Antibody variants against a thioesterase domain-containing protein

The site on this thioesterase domain-containing protein is crowded with glutamates, with only scattered hydrophobic side chains among them. Charged groups are costly to strip of water, so an antibody covering such a surface has to offer them polar partners in return. All structures and changes in binding described here came from computation, not experiment.

Target sequence: MTEEIFEAIRRRVAEEPYAEKMGLKLVEVAEGYALVEMRFTEEMENIFGMAHGGAIFSLIDEAFEVASNSHGTVSVALSMSVTYVSSPKKGETLQAEAEEVSRSNRVATYDIRVKTAGGDLIAICQALVYRKRDPLPFI

Starting antibody Fv: VH: QVQLVQSGAEVKKPGASVKVSCKASGYTFTYYLMHWVRQAPGQGLEWMGRIAFESGITKYAPRLQDRVTMTRDTSTSTVYMELSSLRSEDTAVYYCARGGNGYIDYWGQGTTVTVSS VL: DVVMTQSPLSLPVTLGQPASISCKSSQSLLYNNVNANLNWFQQRPGQSPRRLIYEISNRASGVPDRFSGSGSGTDFTLKISRVEAEDVGVYYCMQSFGNTWTFGQGTRLEIK

Backbone model:
Amino acid sequence: MTEEIFEAIRRRVAEEPYAEKMGLKLVEVAEGYALVEMRFTEEMENIFGMAHGGAIFSLIDEAFEVASNSHGTVSVALSMSVTYVSSPKKGETLQAEAEEVSRSNRVATYDIRVKTAGGDLIAICQALVYRKRDPLPFI
Amino acid sequence: QVQLVQSGAEVKKPGASVKVSCKASGYTFTYYLMHWVRQAPGQGLEWMGRIAFESGITKYAPRLQDRVTMTRDTSTSTVYMELSSLRSEDTAVYYCARGGNGYIDYWGQGTTVTVSS
Amino acid sequence: DVVMTQSPLSLPVTLGQPASISCKSSQSLLYNNVNANLNWFQQRPGQSPRRLIYEISNRASGVPDRFSGSGSGTDFTLKISRVEAEDVGVYYCMQSFGNTWTFGQGTRLEIK
Repeated sequence: MTEEIFEAIRRRVAEEPYAEKMGLKLVEVAEGYALVEMRFTEEMENIFGMAHGGAIFSLIDEAFEVASNSHGTVSVALSMSVTYVSSPKKGETLQAEAEEVSRSNRVATYDIRVKTAGGDLIAICQALVYRKRDPLPFI
Repeated sequence: QVQLVQSGAEVKKPGASVKVSCKASGYTFTYYLMHWVRQAPGQGLEWMGRIAFESGITKYAPRLQDRVTMTRDTSTSTVYMELSSLRSEDTAVYYCARGGNGYIDYWGQGTTVTVSS
Repeated sequence: DVVMTQSPLSLPVTLGQPASISCKSSQSLLYNNVNANLNWFQQRPGQSPRRLIYEISNRASGVPDRFSGSGSGTDFTLKISRVEAEDVGVYYCMQSFGNTWTFGQGTRLEIK
């Protein structure tokens, strides 16, 4: 296992324009694991004044992307199924924890949970990737 | 080289608590999770839980979650496992083990905890 | 909880002969048609466990090619093609899924 993979992922996320726009911060990466955080801001409100599902999804997707590519080879998202459980309060920091459930040569599955710092469950996601053998292009 | 060095053997009475340490060296510890596994005398292995080094987020085995606490000190690269309300059934060798999500690749030397009257 | 059942629990083997250890789960380890991680560990006498096989069939670094793993669903097998003296010890399978990580009860391999 090369720690170069994790350093490259951290650098790539730090340079990602979308992550900067949404305030997505990679907190932790390990093989099959990622933790990403995002502060819920007024710009992320839906038509009801609650957290926009798209903003929550952006946080989920970043954690999933990091965890699924943590093995050093390219993974392509096949499906993601999100259940929104509750809405956070404005200004709260949200964390998405992505965990690999299973992995074969061609597919892998992930569970992602979004919680507030106080531990309130905001959303859950089950996701599936197709695994390519190609190395990550930015290593 | 990867090293996980655990604290020394402990003898405790029922009802007490024990805190075992595990000092990591030879790798970038924030890129790994630390697991704890115990082995009662003459018995098999039981997973107790794990802690993510950077965030401190834990997961515990359901059977133990009311009595186990895992913490870390990132400045000393050390993980701690504390087990409270000890019973004679908690007599075991306690291992820290490095890994990731769904795997363990290196084990500490083990810490014998004996719980007796 | 998923219960992992190993057989045999005691396995005396003549040097140079093959050995086979079974590990069965109480429920299928297939999750969306992908097996959850199934691992094998070796614990030599007086030593800490070490990783032998990960993801059902992949040998860990430094593990001789006489060790192989296979299986799917509920039935998994560790094979040693030719047992050597250094293989004495206890072998454990482990399934890992969230907070339900469980080990088999162990198979003690001994030389006849």

Antibody residues are labelled heavy or light and numbered sequentially along each chain, and all other residues belong to the target. Each candidate was made from, and compared with, the best design up to that point, called the parent sequence.

1. The substitution of heavy glycine 102 to asparagine altered a CDR-H3 position that had no stable contact with the target. Predicted affinity increased greatly, and this candidate became the parent sequence. Heavy Asn102 hydrogen-bonded to the backbone of target Glu100, which probably anchored the loop well enough to outweigh the loss of a hydrogen bond between light Tyr31 and target Asp111.

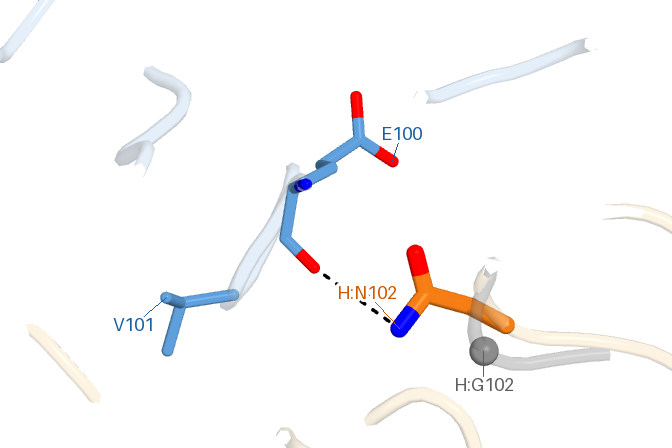
Heavy glycine 102 to asparagine beside target Glu100 and Val101, with the old side chain gray, the new one orange and target residues blue. These views use one predicted model apiece and draw its polar contacts as dashes; only those that persist from model to model count as bonds in the text.

2. This candidate combined heavy tyrosine 27 to arginine, heavy tyrosine 31 to proline and light asparagine 35 to glutamate. In CDR-H1, heavy Tyr31 had rested against target Glu3, Phe6, Glu7 and Val29, while the other two only grazed the target. The predicted effect was negative. Proline reached just Glu3 and Phe6, and heavy Thr28 lost its hydrogen bonds to Glu3, suggesting a cost from removing the ring or distorting the loop.

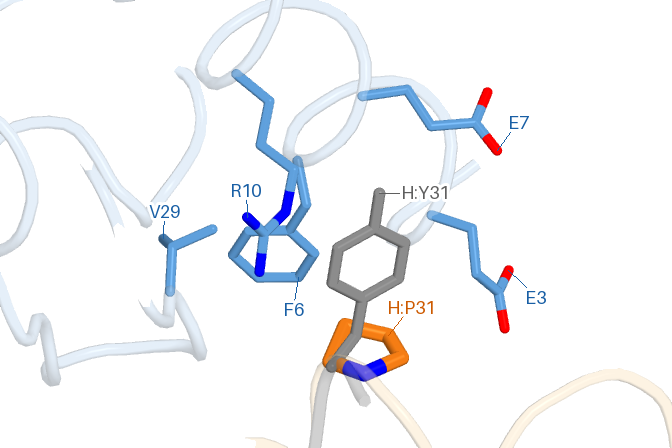
Heavy tyrosine 31 to proline, with target Glu3, Phe6, Glu7 and Val29.

3. Heavy threonine 30 to histidine changed a CDR-H1 residue that only brushed target Glu28 and Val29. The substitution was predicted to be harmless but no help, and was not kept. Histidine made the same faint contacts, so this position probably contributed little.

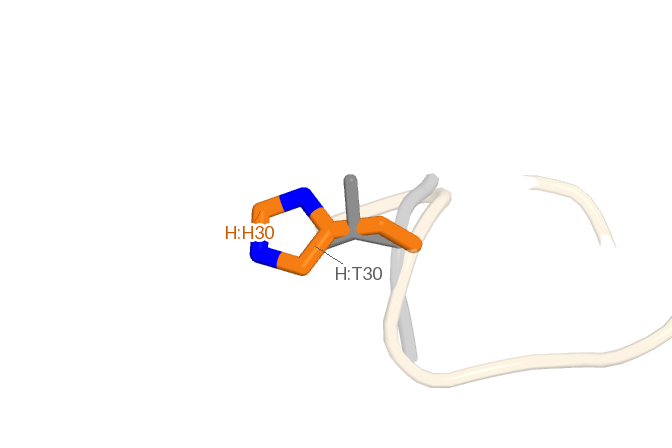
Heavy threonine 30 to histidine, with no target residue near enough to draw.

4. Heavy tyrosine 31 to alanine came with light glutamate 55 to alanine and light phenylalanine 97 to proline. The tyrosine had covered the patch around target Phe6, the glutamate had formed a salt bridge with Arg103, and the phenylalanine had leaned on Val101. Predicted affinity decreased. Heavy Ala31 touched only Phe6 and the salt bridge disappeared, although light Pro97 still met Val101. Either loss could have been responsible.

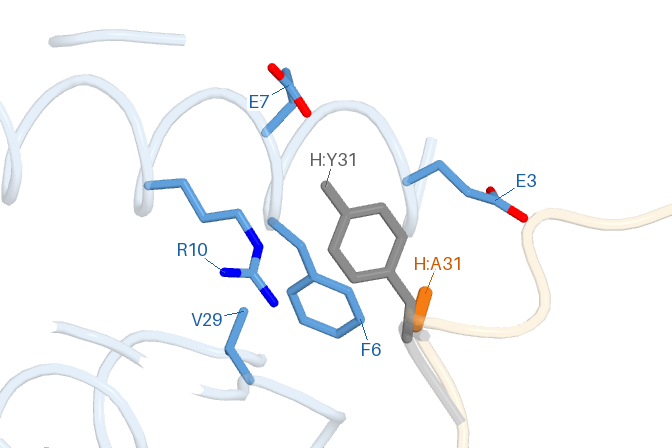
Heavy tyrosine 31 to alanine, with target Glu3, Phe6, Glu7 and Val29.

5. Heavy threonine 28 to histidine, heavy serine 55 to tryptophan and light glutamate 55 to glutamine were made together. The old residues had, respectively, hydrogen-bonded to target Glu3, hydrogen-bonded to Glu28 and paired with the charge of Arg103. The candidate came out far behind in the prediction. Its placement on the target was too uncertain to assign contacts, but disturbing several polar interactions at once was a plausible cause.

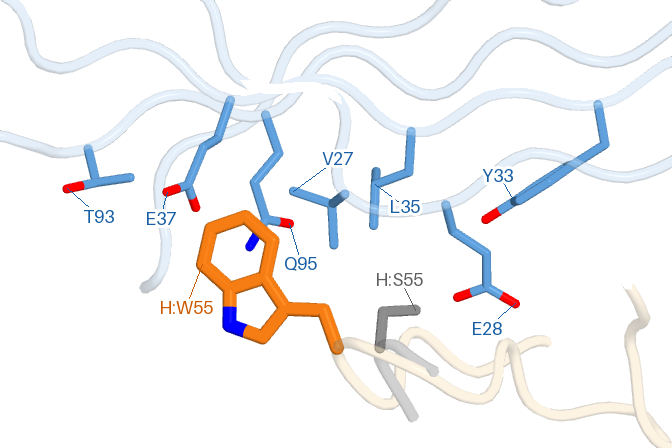
Heavy serine 55 to tryptophan, with target Val27, Glu28, Tyr33 and Leu35.

6. Heavy leucine 33 to methionine was paired with heavy tyrosine 103 to histidine. The leucine had sat against target Ala30 and Tyr33, and the tyrosine against Glu31. Predicted affinity was essentially unchanged, and the parent sequence stayed. Methionine kept the contact with target Tyr33 and histidine the one with Glu31, so both appeared to be adequate stand-ins.

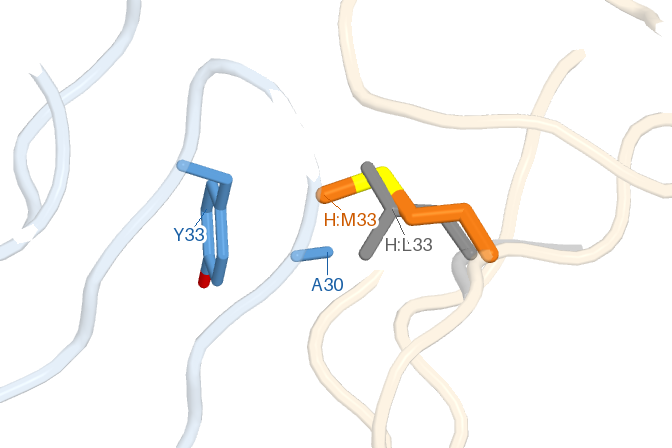
Heavy leucine 33 to methionine, with target Ala30 and Tyr33.

7. Heavy serine 55 to tyrosine replaced a CDR-H2 residue that had hydrogen-bonded to target Glu28 through both backbone and hydroxyl. The predicted effect was strongly negative. No reliable bound structure emerged. As with tryptophan in candidate 5, a bulky ring probably could not fit where serine had approached the carboxylate.

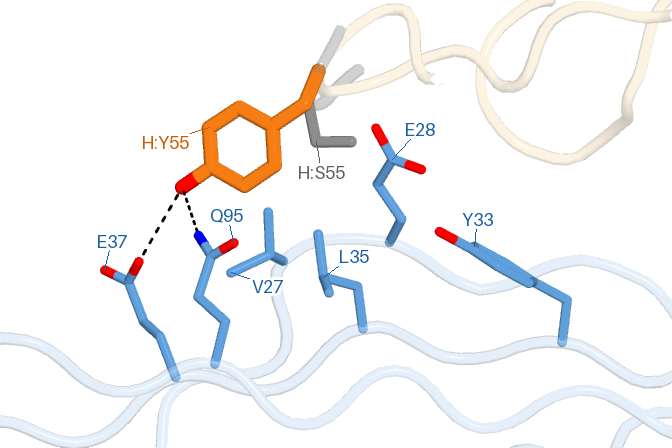
Heavy serine 55 to tyrosine, with target Val27, Glu28, Tyr33 and Leu35.

8. This candidate carried heavy tyrosine 32 to histidine and heavy glycine 100 to isoleucine. The tyrosine had skimmed target Thr2, Glu3, Glu28 and Ala30, and the glycine had grazed Glu31. Predicted affinity decreased sharply. Both new residues made only marginal contact, while heavy Asn101 lost its backbone hydrogen bond with Glu31 and its packing against Gly32. A branched residue in place of glycine may have reshaped CDR-H3, though the substitutions were not separated.

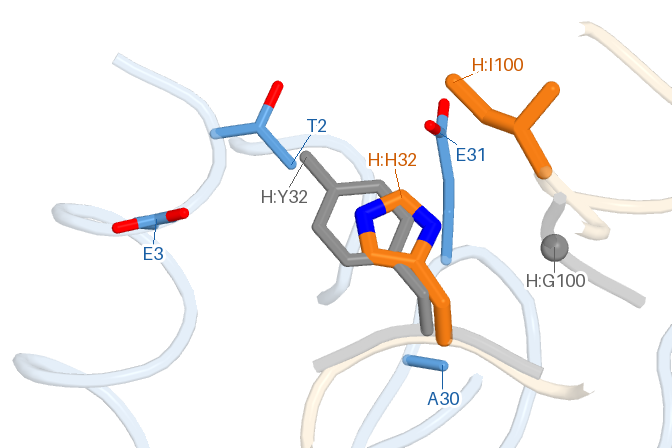
Heavy tyrosine 32 to histidine and heavy glycine 100 to isoleucine, with target Thr2, Glu3, Ala30 and Glu31.

9. Heavy asparagine 101 to aspartate accompanied light valine 34 to glycine. The asparagine had hydrogen-bonded to the backbones of target Glu31 and Glu100, and the valine had lain against Ser102, Arg103, Ser104 and Val107. The pair was predicted to be very harmful. The complex could not be modelled with confidence. Aspartate would add negative charge among glutamates and lose the amide hydrogen-bond donor, and removing the valine may have added to the cost.

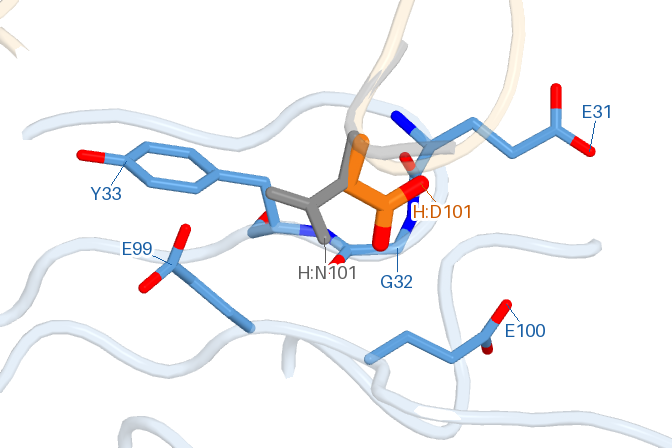
Heavy asparagine 101 to aspartate, overlaid on the parent's pose, with target Glu31, Gly32, Glu99 and Glu100.

10. Heavy asparagine 101 to tyrosine was tested alone. Besides bonding to the target backbone, the asparagine had nestled against Gly32 and Glu99. Predicted affinity decreased steeply, and no dependable binding orientation was found. The position seemed to need a compact, neutral hydrogen-bond donor, a description that fitted neither tyrosine nor aspartate.

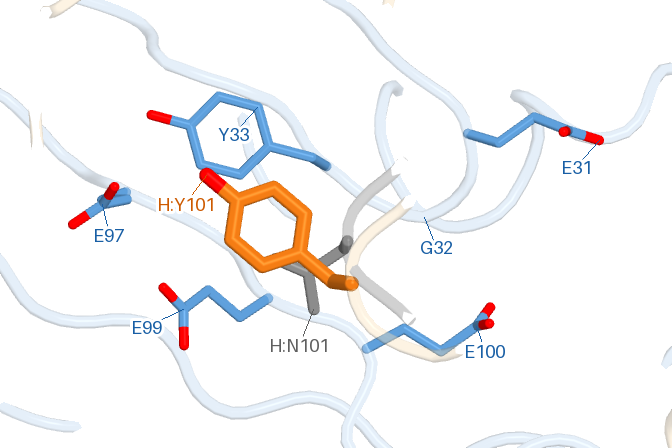
Heavy asparagine 101 to tyrosine, with target Glu31, Gly32, Glu99 and Glu100.

11. Heavy isoleucine 57 to threonine and heavy tyrosine 103 to phenylalanine changed residues that had packed against target Leu35 and Glu31, respectively. This candidate came out behind in the prediction. Phenylalanine held the Glu31 contact, whereas threonine only brushed target Tyr33, Leu35 and Glu97. Weaker hydrophobic packing against Leu35 was the likelier explanation, although it was not isolated.

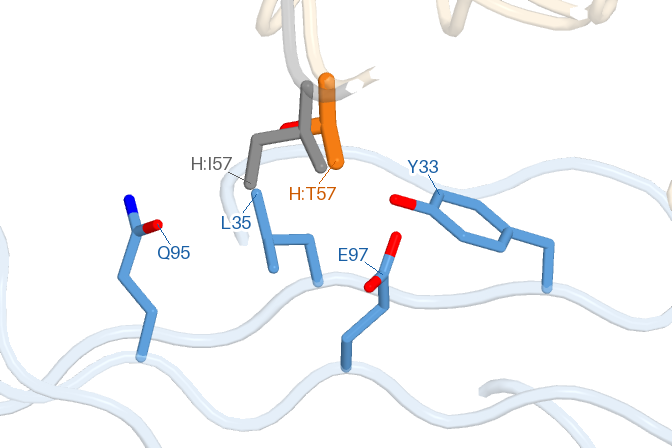
Heavy isoleucine 57 to threonine, with target Tyr33, Leu35, Gln95 and Glu97.

12. Heavy phenylalanine 53 to isoleucine was combined with light asparagine 37 to tyrosine. The phenylalanine's backbone had hydrogen-bonded to target Glu28, while the asparagine, in CDR-L1, had made no lasting contact. The predicted effect was positive, and both substitutions entered the parent sequence. Heavy Ile53 kept the backbone bond. Light Tyr37 lay along target Glu100 to Arg103, hydrogen-bonding to Glu100 and the backbones of Ser102 and Arg103. These contacts may have explained the gain, even as light Tyr31 lost interactions with target Thr109 and Gln126.

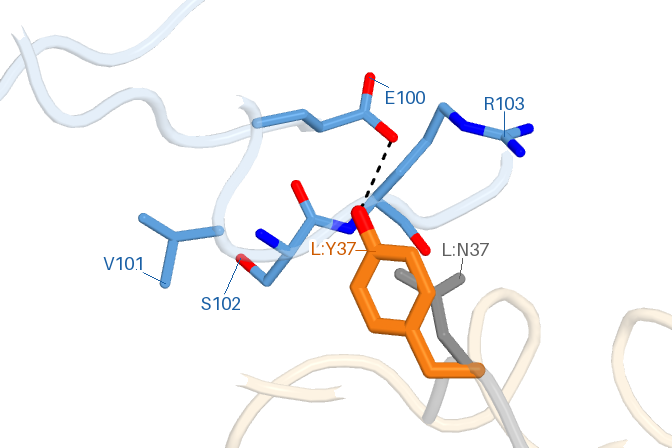
Light asparagine 37 to tyrosine, with target Glu100, Val101, Ser102 and Arg103.

13. Light alanine 36 to lysine, light tyrosine 37 to serine and light tryptophan 101 to phenylalanine came together. The alanine had touched target Arg103, the tyrosine had spanned Glu100 to Arg103, and the tryptophan had no consistent contact. Predicted affinity increased, and all three were carried forward. Light Ser37 gave up most of the tyrosine's contacts, but light Lys36 paired backbone to backbone with Arg103, packed against Arg103 and Ser104, and hydrogen-bonded to Asn105. Light Gly98 also gained a main-chain hydrogen bond with target Val101. The new network apparently more than repaid the loss.

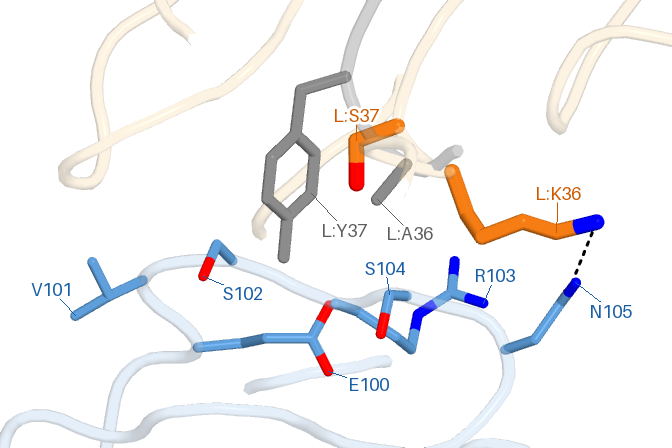
Light alanine 36 to lysine and light tyrosine 37 to serine, with target Glu100 through Asn105.

14. This candidate joined heavy tyrosine 32 to arginine, heavy leucine 33 to lysine and light valine 34 to serine. In the parent sequence, the tyrosine hydrogen-bonded to target Glu3, the leucine rested on Ala30 and Tyr33, and the valine grazed Arg103 and Ser104. The combination was predicted to be very harmful. No trustworthy pose was available to explain why. Positive charge might seem suited to an acidic surface, but lysine may have been costly to bury in the leucine's place.

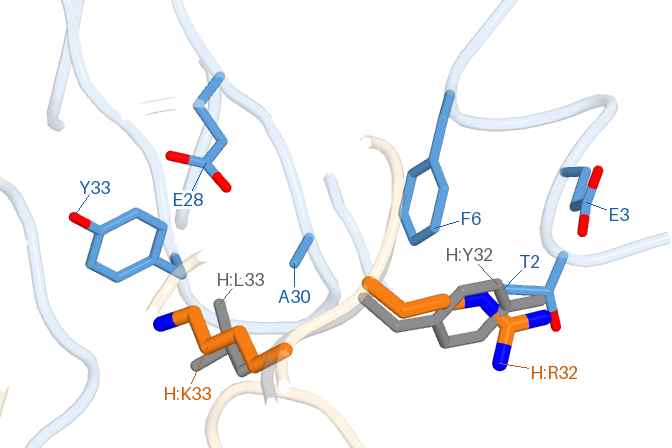
Heavy tyrosine 32 to arginine and heavy leucine 33 to lysine, overlaid on the parent's pose, with target Glu3, Ala30 and Tyr33.

15. Heavy asparagine 102 to lysine replaced a residue that had packed against target Glu100 and hydrogen-bonded to its backbone. The predicted effect was large and negative. Lysine moved both interactions to Val101, and light Lys36 lost its backbone pairing with Arg103. The longer side chain probably shifted the surrounding fit.

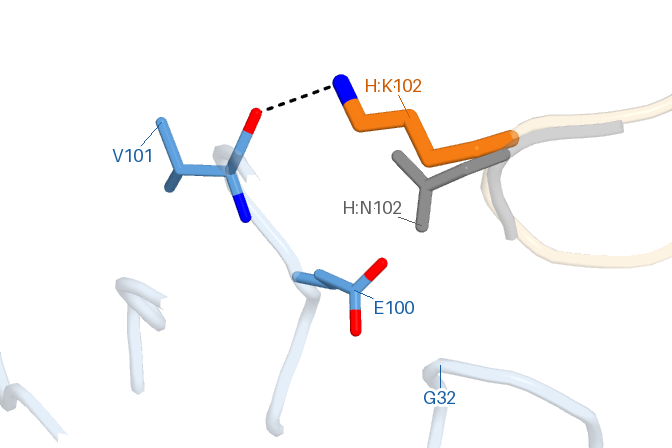
Heavy asparagine 102 to lysine, with target Gly32, Glu100 and Val101.

16. Heavy tyrosine 27 to aspartate and heavy glycine 100 to serine altered residues that had only glanced against target Glu3 and Glu31, respectively. The candidate came out far behind in the prediction, with no convincing bound arrangement. The old contacts were too slight to explain this. Repulsion near Glu3 was possible, as was a need for glycine's backbone freedom, which would also fit candidate 8.

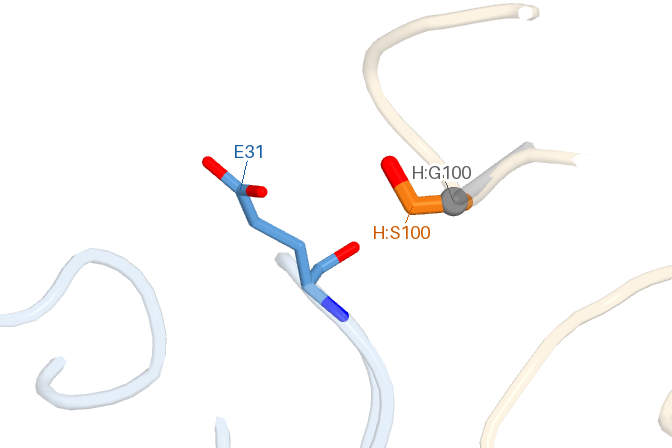
Heavy glycine 100 to serine, overlaid on the parent's pose, with target Glu31.

Candidate 13 was the best overall, far ahead of the starting design in the prediction and with a confidently modelled interface. It differed from the start by heavy Ile53 and Asn102 and light Lys36, Ser37 and Phe101.

Final sequence: VH: QVQLVQSGAEVKKPGASVKVSCKASGYTFTYYLMHWVRQAPGQGLEWMGRIAIESGITKYAPRLQDRVTMTRDTSTSTVYMELSSLRSEDTAVYYCARGGNNYIDYWGQGTTVTVSS VL: DVVMTQSPLSLPVTLGQPASISCKSSQSLLYNNVNKSLNWFQQRPGQSPRRLIYEISNRASGVPDRFSGSGSGTDFTLKISRVEAEDVGVYYCMQSFGNTFTFGQGTRLEIK

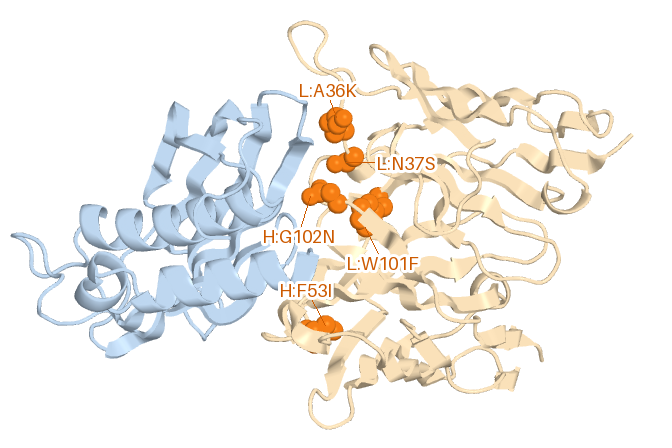
The whole final complex, with the target pale blue, the antibody pale orange and side chains that differ from the start as orange spheres.

Against this target, the predictions favored hydrogen bonds to exposed backbone. The clearest preference was for short, neutral amides at heavy 101 and 102, both reaching target Glu100. Light Lys36 and Gly98 extended the backbone bonding to target Arg103 and Val101, though their share was not isolated. Target Glu28 was best served by a small hydroxyl side chain at heavy 55. The modelled interface also held salt bridges from heavy Arg50 to target Glu97 and Glu99, from heavy Lys59 to Glu99, and from light Glu55 to Arg103.

Less directly, the combined substitutions favored keeping an aromatic ring at heavy 31, hydrophobic side chains at heavy 33 and 57, and glycine at heavy 100. The predictions argued against bulky rings at heavy 55 or 101, lysine at heavy 102 and, more tentatively, new acidic groups beside the target's glutamates or positive charge in place of hydrophobic packing.